The starting design was an antibody Fv directed at CutA, a divalent-cation tolerance protein from Sphingomonadales. All structures and binding outcomes described here were computed, and none was measured in an experiment.

Target sequence: MSHDGPISVYIMCSALGEAQEIARALVEERLAACCNILGQAKSIYRWEGAVETGAEFPVVAKTMGHNFDALAARVKALHGFSVPAITAWPIVETTPEYGAWIEENCRAVS

Starting design: VH: QVQLVQSGAEVKKPGASVKVSCKGSGYTFTRSIMHWVRQAPGQRLEWIGEIDPYDGDTKYNQKFKGRVTLTVDISASTAYMELSSLRSEDTAVYYCARIPNHIHRPPALDIWGQGTLVTVSS VL: DVVMTQSPLSLPVTPGEPASISCRSSQSMNDYKAKQLLNWYLQKPGQSPQLLIYGVTNRFSGVPDRFSGSGSGTDFTLKISRVEAEDVGVYYCMQLVQIPHTFGQGTKVEIK

Structure prediction before any mutation:
């Protein structure tokens, strides 16, 4: 189900190089208008009955909702064997100029 | 406790076959890829192949293709490696080790079995 | 096949001193989609290998922070900031980029 309008997509990467490659590919291929590569996150999660701590590298992509499926497919192809965490939030408010910029800089409705 | 427990040591003659078992416990067997690695005395670790228990898909080091068969029994949470036409240079410790389908870290052999010594002598 | 070359092959150390192990691959590990599939293992005497570092730099659960990994491309390094008696054994690098997956020759770390 695609959101009509702009979205932020939160992508957890397992390495900085992976985050950089994914972010570049998404922007170059116009699947996202821009990506922010955040600093290293300390992850705490349950795995096989135990709590583990690790390091992950979040990427925030801004795109239009109709691009989510293509964006997610591209991220999965670059992310390797893991099931990458890809989640999206609607951008409920933004300035008109910025919203237009997002739409102009990613793929149009096909 | 995630564990991989292998079958016991084997002594074989040249030309025979050996089948080593590796039982997984403490995790969902089908959500990890099982790998096999061997170590001849004083030598480096050598990758043999892998099997995906979900669908039985296998990949082999071409050095061993034709002599090695990897199988699984999902109901027993057990993987098997069978090596045929044994030679003296096949004398080694054989390990199973898994790569989990992890959602937070990149692939790695994170849990290893205790190893199974296979001795091939005339 | 990707050849993994370690140096040194033997590394006698004094407890409390740093140690550094090099691993070089015959092909770049930065290639393709699956970056940084370079892992480090320790095989203590009489034991199975155990994972130390995955993805070049990440310590596996329970691994002390005196262990660190670095590198890119073809050149990778494992460092032990202060060697302890429990750190003796053979250290291996391993690549998961191409089949067949391959290990280095091993570096034997021992207390002198």
């Amino acid at each position: 189900m695609s959101h009509d309008g702009p979205i932020s997509v939160y992508i957890m990467c397992s390495a900085l190089g992976e985050a950089q490659e994914i972010a570049r590919a998404l922007v170059e291929e116009r699947l996202a208008a821009c990506c922010n590569i955040l600093g290293q996150a300390k992850s705490i999660y349950r795995w096989e009955g135990a709590v583990e701590t690790g390091a992950e590298f979040p990427v925030v992509a801004k795109t239009m909702g109709h691009n989510f499926d293509a964006l997610a497919a591209r991220v999965k192809a670059l992310h390797g064997f893991s099931v990458p965490a890809i989640t999206a939030w609607p951008i409920v408010e933004t300035t008109p100029e910025y919203g237009a910029w997002i739409e102009e800089n990613c793929r149009a409705v096909s | 406790q995630v564990q991989l427990v292998q079958s016991g040591a084997e002594v074989k003659k040249p030309g025979a076959s050996v089948k080593v078992s590796c039982k997984g416990s403490g995790y969902t067997f089908t959500r990890s890829i099982m790998h096999w690695v061997r170590q001849a005395p004083g030598q480096r670790l050598e990758w043999i192949g892998e099997i995906d228990p979900y669908d039985g898909d296998t990949k082999y080091n071409q050095k061993f293709k034709g002599r090695v068969t990897l199988t699984v029994d999902i109901s027993a949470s057990t993987a098997y490696m069978e090596l045929s036409s044994l030679r003296s240079e096949d004398t080694a410790v054989y390990y199973c080790a898994r790569i989990p389908n992890h959602i937070h870290r990149p692939p790695a052999l994170d849990i290893w079995g205790q190893g199974t010594l296979v001795t091939v002598s005339s | 096949d990707v050849v993994m070359t370690q140096s040194p092959l033997s590394l006698p150390v004094t407890p409390g001193e740093p140690a550094s192990i090099s691993c070089r691959s015959s092909q770049s590990m930065n290639d393709y989609k699956a970056k940084q599939l370079l892992n480090w293992y320790l095989q203590k005497p009489g034991q199975s290998p155990q994972l130390l570092i995955y993805g070049v730099t990440n310590r596996f659960s329970g691994v002390p922070d005196r262990f660190s990994g670095s590198g890119s491309g073809t050149d990778f390094t494992l460092k032990i900031s202060r060697v302890e008696a429990e750190d003796v054994g053979v250290y291996y690098c391993m690549q998961l980029v191409q089949i067949p997956h391959t290990f280095g020759q091993g570096t034997k770390v021992e207390i002198k």

Binder residues are marked HC (heavy chain) or LC (light chain), and unmarked residues belong to the target. Numbering runs sequentially along each chain rather than by an antibody scheme.

The Fv sat on the target mainly through its CDR-H3 loop. HC His102 lay against Tyr45 and Trp47 and hydrogen-bonded to Glu52 and Ser82, while HC His104 met Tyr45 and hydrogen-bonded to Glu56. Salt bridges joined HC Arg98 to Glu48 and HC Arg105 to Glu52. HC Ile103, HC Pro106 and HC Pro107 rested on Val83, Ser14 and Phe81, respectively, and the framework residue HC Val2 touched Glu48. This design was the first template, meaning the best design so far, on which a trial was built and against which it was judged.

Trial 1 made the substitution LC Gln36→Ser in CDR-L1, where the glutamine had no consistent contact with the target. The bottom line was that predicted binding stayed about the same. The serine only grazed Ser14, probably too lightly to matter, and the template was unchanged.

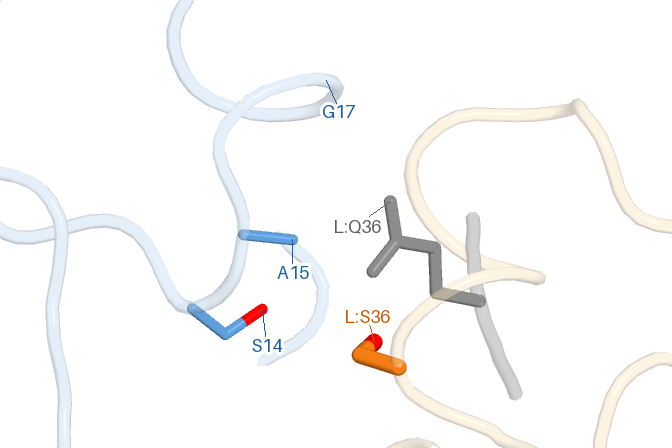
LC Gln36→Ser near Ser14, Ala15 and Gly17, with the old side chain in gray, the new one in orange and target residues in blue. Here and below, any dashes link polar atoms that lie close in one sampled model; the text goes by what most predictions agree on, which may be fewer bonds.

Trial 2 combined HC Arg98→Lys and HC Ile103→Val, changing the residues that paired with Glu48 and leaned on Val83. Set against the template, this variant was predicted to be a weaker binder, and it was dropped. It could not be placed reliably on the target, so no contacts explain the loss. Both substitutions preserve chemical character while shortening reach, which may have mattered at either position.

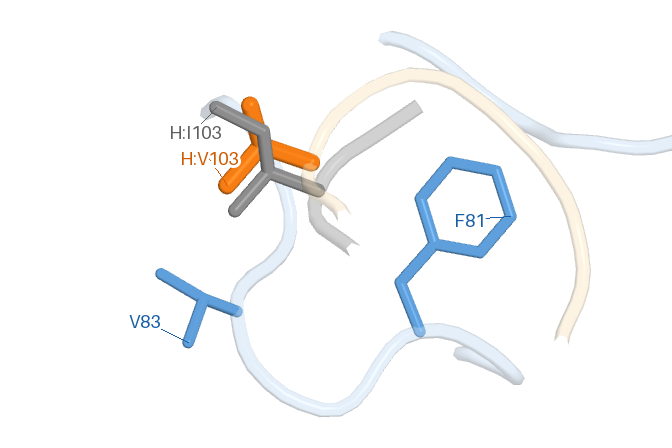
HC Ile103→Val beside target residues Phe81 and Val83.

Trial 3 paired HC Ile103→Pro with HC Pro106→Asn, at the CDR-H3 positions that touched Val83 and Ser14. The pair can be thought of as an upgrade to predicted binding, and it entered the template. HC Pro103 now lay against Trp47, and HC Asn106 against Phe81. Proline restricts the backbone and fits well against aromatic rings, so it may have settled the loop onto Trp47, although neither substitution was tested alone.

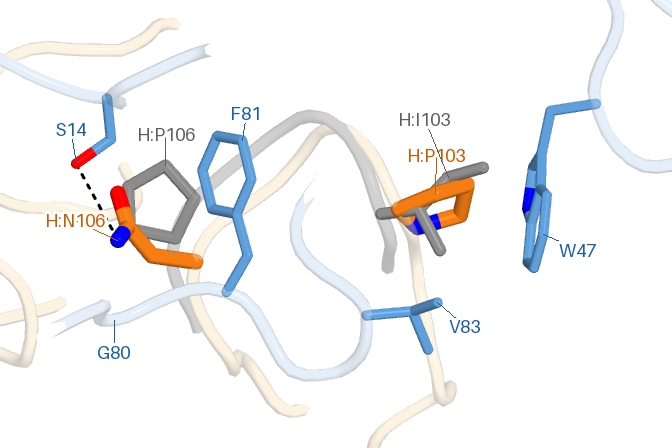
HC Ile103→Pro and HC Pro106→Asn among Ser14, Trp47, Gly80, Phe81 and Val83.

Trial 4 introduced HC Asn101→Leu at a CDR-H3 position that only brushed Trp47, Ser82 and Val83. With this substitution, the target was expected to be held more tightly, so it was carried forward. The leucine made the same faint contacts, but hydrogen bonds appeared elsewhere: backbone to backbone from HC His102 to Val83 and from HC Arg105 to Ser82, and from LC Lys35 to the backbone of His79. The benefit was therefore probably indirect, with leucine favoring a loop shape whose main chain could pair with the target's.

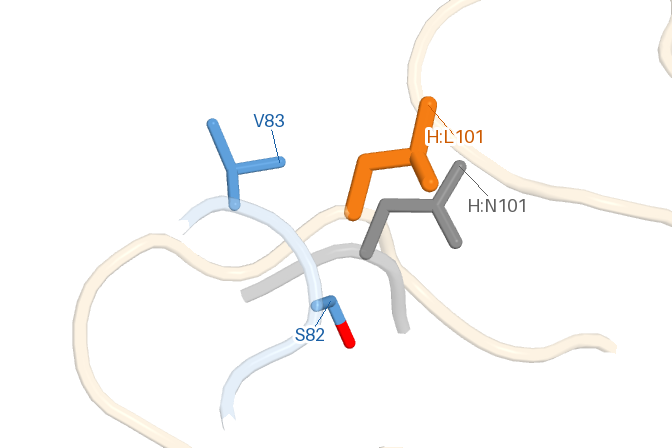
HC Asn101→Leu next to Ser82 and Val83.

Trial 5 tested HC Ile99→Leu together with HC Arg105→Gly. The isoleucine had no lasting target contact, whereas the arginine held the Glu52 salt bridge and the backbone bond to Ser82. On balance, computed binding was essentially unaffected, and the template stayed. Glycine lost the salt bridge but kept the backbone bond, and LC Tyr32 gained a hydrogen bond to Arg74. This suggested that the salt bridge was dispensable, though other changes may have offset its loss.

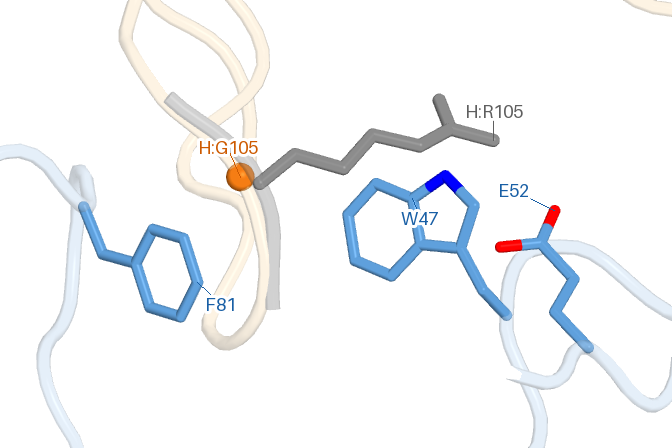
HC Arg105→Gly with Trp47, Glu52 and Phe81.

Trial 6 applied HC Arg98→Lys and HC Arg105→Trp to the salt-bridge partners of Glu48 and Glu52. Compared with the template, the variant was a weaker binder in the prediction and was set aside. HC Lys98 made no stable contact, and HC Trp105 kept only the backbone bond to Ser82. HC Thr28 picked up hydrogen bonding to Glu48, while LC Lys35 lost its bond to His79. Since losing the Glu52 bridge had been tolerated in trial 5, suspicion fell on HC position 98, where lysine may lack the reach and broad charged tip of arginine. The bulky tryptophan could also have contributed.

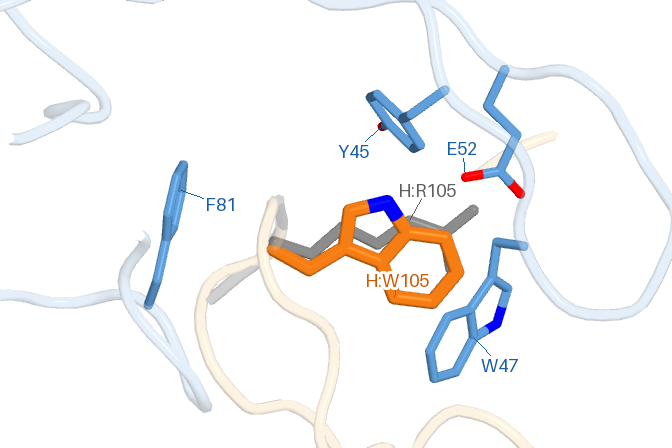
HC Arg105→Trp amid Tyr45, Trp47, Glu52 and Phe81.

Trial 7 joined LC Asp31→Ser to LC Gln36→Ser, at CDR-L1 positions that had no regular contact with the target. This amounted to an upgrade in modelled binding, and both serines were kept. LC Ser31 lightly touched Glu21, and LC Ser36 settled against Gly80. LC Tyr32 gained contact with Gly17 and Glu18 and a backbone hydrogen bond to Glu21, while LC Ala34 left Glu18 and LC Lys35 left His79. Removing a negative charge near this acidic helix plausibly eased repulsion. LC Gln36→Ser had been neutral alone, but on an earlier template, so it may still have helped here.

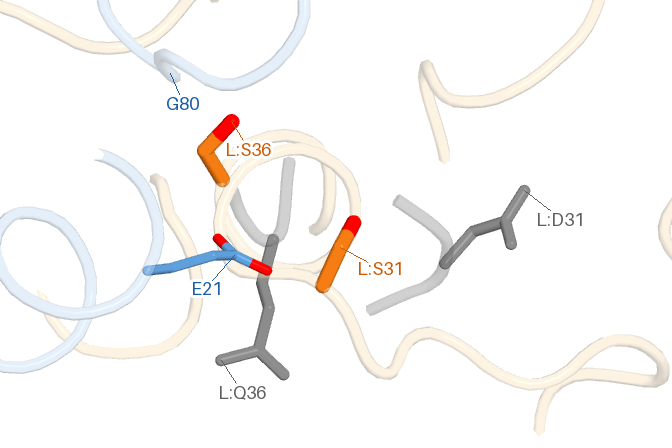
LC Asp31→Ser and LC Gln36→Ser with Glu21 and Gly80.

Trial 8 made HC His102→Ala, replacing the ring that lay against Tyr45 and Trp47 and hydrogen-bonded to Glu52. The prediction was that the target would be held more weakly, so the histidine stayed. Alanine still touched Trp47 and bonded through its backbone to Ser82 and Val83, but it reached neither Tyr45 nor Glu52. HC Pro103 also came off Trp47, which HC Arg105 now touched. Histidine probably suited this site because it offers both a flat aromatic face and a polar edge.

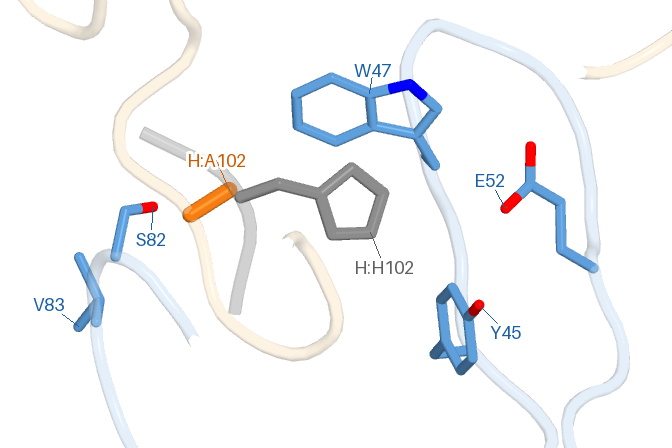
HC His102→Ala with Tyr45, Trp47, Glu52, Ser82 and Val83.

Trial 9 combined HC Tyr27→Arg in CDR-H1 with HC His104→Leu. The tyrosine had rested on Glu48, and the histidine had met Tyr45 and hydrogen-bonded to Glu56. The upshot was poorer predicted binding, and neither was kept. HC Arg27 found no steady partner, leaving HC Thr28 to touch Glu48. HC Leu104 contacted Tyr45, Glu56 and Phe81 without the hydrogen bond, and LC Tyr32 no longer lay against Glu21. A nonpolar side chain beside a carboxylate was one likely cost, and the missing tyrosine was another.

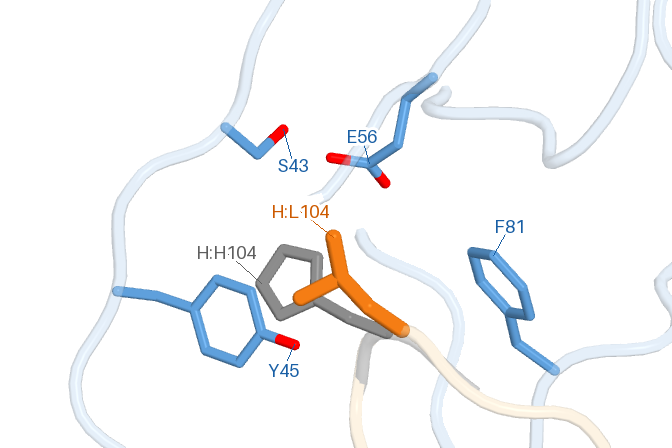
HC His104→Leu near Ser43, Tyr45, Glu56 and Phe81.

Trial 10 brought in HC Leu101→Trp and HC Pro103→Val. The leucine had skimmed Trp47, Ser82 and Val83, and the proline had sat on Trp47. Next to the template, this variant was predicted to be a far weaker binder, and it was discarded. Both new side chains lay against Val83 rather than Trp47. HC His102 lost its hydrogen bond to Glu52, and LC Tyr32 its packing against Glu21. Added bulk, lost rigidity or both may have distorted CDR-H3.

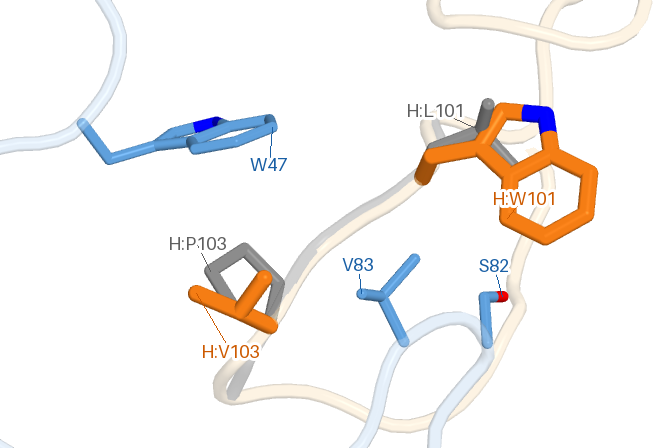
HC Leu101→Trp and HC Pro103→Val beside Trp47, Ser82 and Val83.

Trial 11 made HC Pro103→Met and HC His104→Phe, altering the neighbors that covered Trp47, Tyr45 and Glu56. The pair was a large downgrade to computed binding and was not retained. The methionine had no persistent contact, the phenylalanine lay against Leu78, and HC His102 again lost its bond to Glu52. The switch to Leu78 suggested that the binder had shifted, perhaps because the new side chains could neither stiffen the loop nor hydrogen-bond to Glu56.

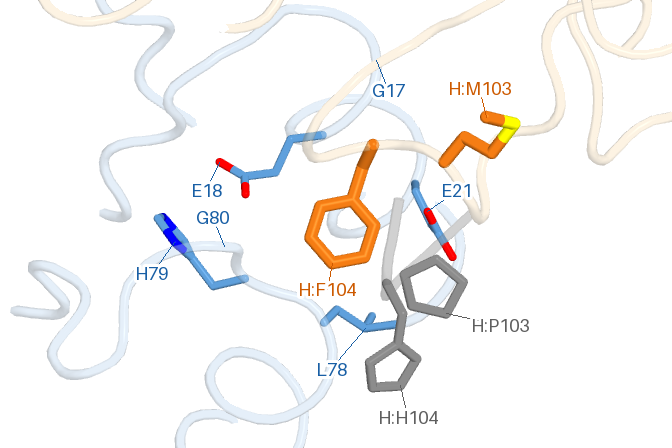
HC Pro103→Met and HC His104→Phe, with the old binder laid onto the new pose, near Gly17, Glu18, Glu21, Leu78, His79 and Gly80.

Trial 12 paired HC Arg105→Lys with HC Asn106→Pro, the latter restoring the starting residue. The arginine had engaged Glu52 and Ser82, and the asparagine by now hydrogen-bonded to the backbone of Gly80. With both in place, the target was predicted to be held more tightly, and the variant became the template. Lysine kept the salt bridge and the backbone bond, while proline rested on Phe81. Packing was lost between HC His104 and Glu56 and between LC Tyr32 and Glu21. A rigid ring against Phe81 may have outweighed these losses and that of the Gly80 bond, but the lysine's share could not be separated.

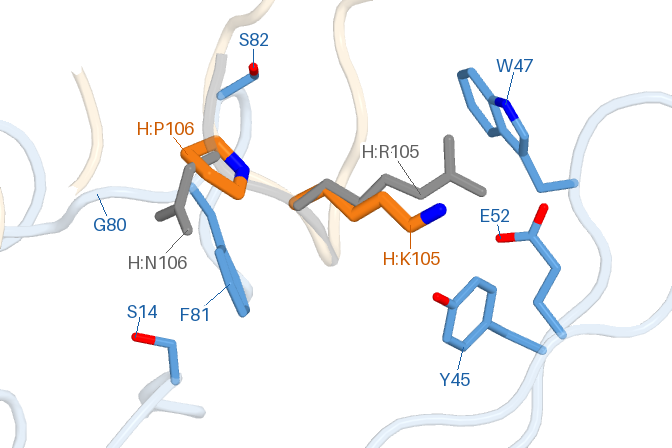
HC Arg105→Lys and HC Asn106→Pro with target residues including Glu52, Gly80, Phe81 and Ser82.

Trial 13 tested HC Pro107→His, where the proline made only glancing contact with Gly80 and Ser82. The bottom line was much poorer predicted binding, so the proline remained. Histidine hydrogen-bonded to Ser82, and HC Val2, HC Arg98 and HC Leu101 gained contacts with Glu48, Trp47 and Val83, respectively. However, the backbone bonds from HC Pro100 to Ser82 and from HC His102 to Val83 disappeared, and HC Pro103 left Trp47. The original proline had probably mattered by shaping the loop for its neighbors.

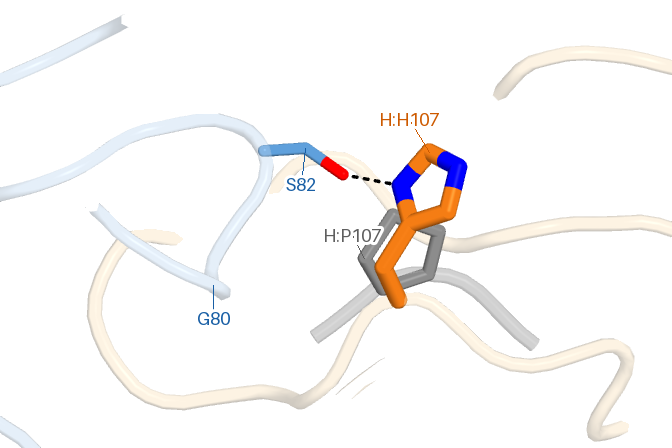
HC Pro107→His beside Gly80 and Ser82.

Trial 14 made HC Pro100→Asn, replacing a CDR-H3 residue that leaned on Trp47 and bonded through its backbone to Ser82. Set against the template, the variant was expected to bind more weakly, and it was not adopted. Asparagine kept both interactions and added a hydrogen bond to Glu48, so the contacts did not explain the result. A more flexible loop was one possible cause.

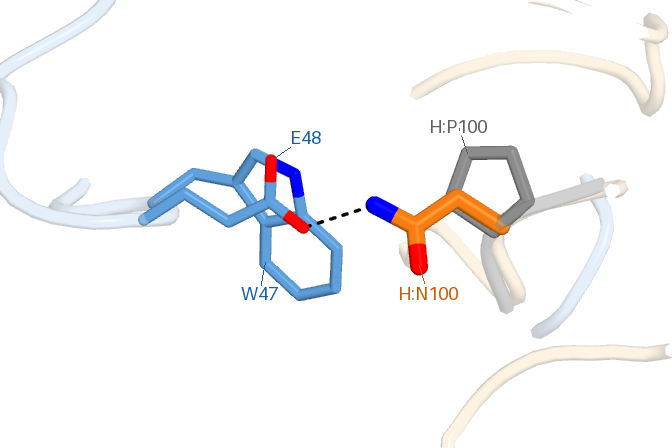
HC Pro100→Asn with Trp47 and Glu48.

The best design overall was the template from trial 12, which had a confidently modelled interface and was predicted to bind far better than the starting design. It differed from the start by HC Asn101→Leu, HC Ile103→Pro, HC Arg105→Lys, LC Asp31→Ser and LC Gln36→Ser.

Final design: VH: QVQLVQSGAEVKKPGASVKVSCKGSGYTFTRSIMHWVRQAPGQRLEWIGEIDPYDGDTKYNQKFKGRVTLTVDISASTAYMELSSLRSEDTAVYYCARIPLHPHKPPALDIWGQGTLVTVSS VL: DVVMTQSPLSLPVTPGEPASISCRSSQSMNSYKAKSLLNWYLQKPGQSPQLLIYGVTNRFSGVPDRFSGSGSGTDFTLKISRVEAEDVGVYYCMQLVQIPHTFGQGTKVEIK

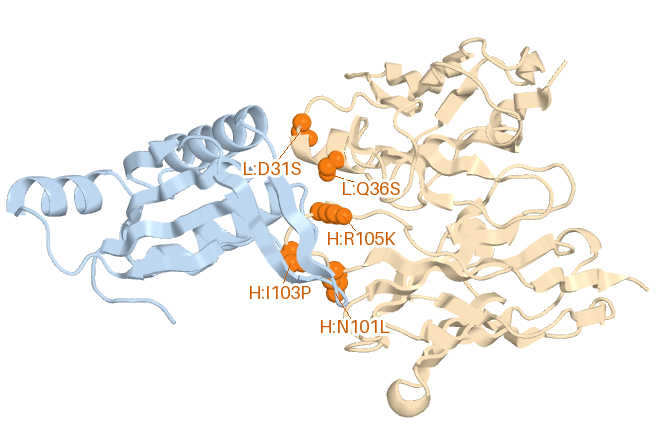
The whole final complex, with the target in pale blue, the binder in pale orange and the side chains that differ from the start as orange spheres.

Against this target, the predictions favored a firmly shaped CDR-H3 that covered Tyr45, Trp47 and Phe81, paired its backbone with Ser82 and Val83, and supplied partners for the nearby glutamates. Histidines at HC 102 and HC 104 combined aromatic packing with hydrogen bonds to Glu52 and Glu56, and arginine at HC 98 paired with Glu48. Lysine served at HC 105, although its charge appeared less essential. Prolines at HC 100, HC 103, HC 106 and HC 107, with leucine at HC 101, seemed to hold the loop in shape. In CDR-L1, the preference was for small, uncharged residues at LC 31 and LC 36, with LC Tyr32 against Gly17 and Glu18 and LC Lys33 reaching Lys76, Leu78 and His79.

The predictions argued most directly against alanine at HC 102, asparagine at HC 100 and histidine at HC 107. On the weaker evidence of paired substitutions, they also disfavored lysine at HC 98, tryptophan at HC 101, valine or methionine at HC 103, and purely hydrophobic side chains at HC 104. An extra side-chain hydrogen bond appeared to be worth less than a loop that kept its fit along Trp47, Ser82 and Val83.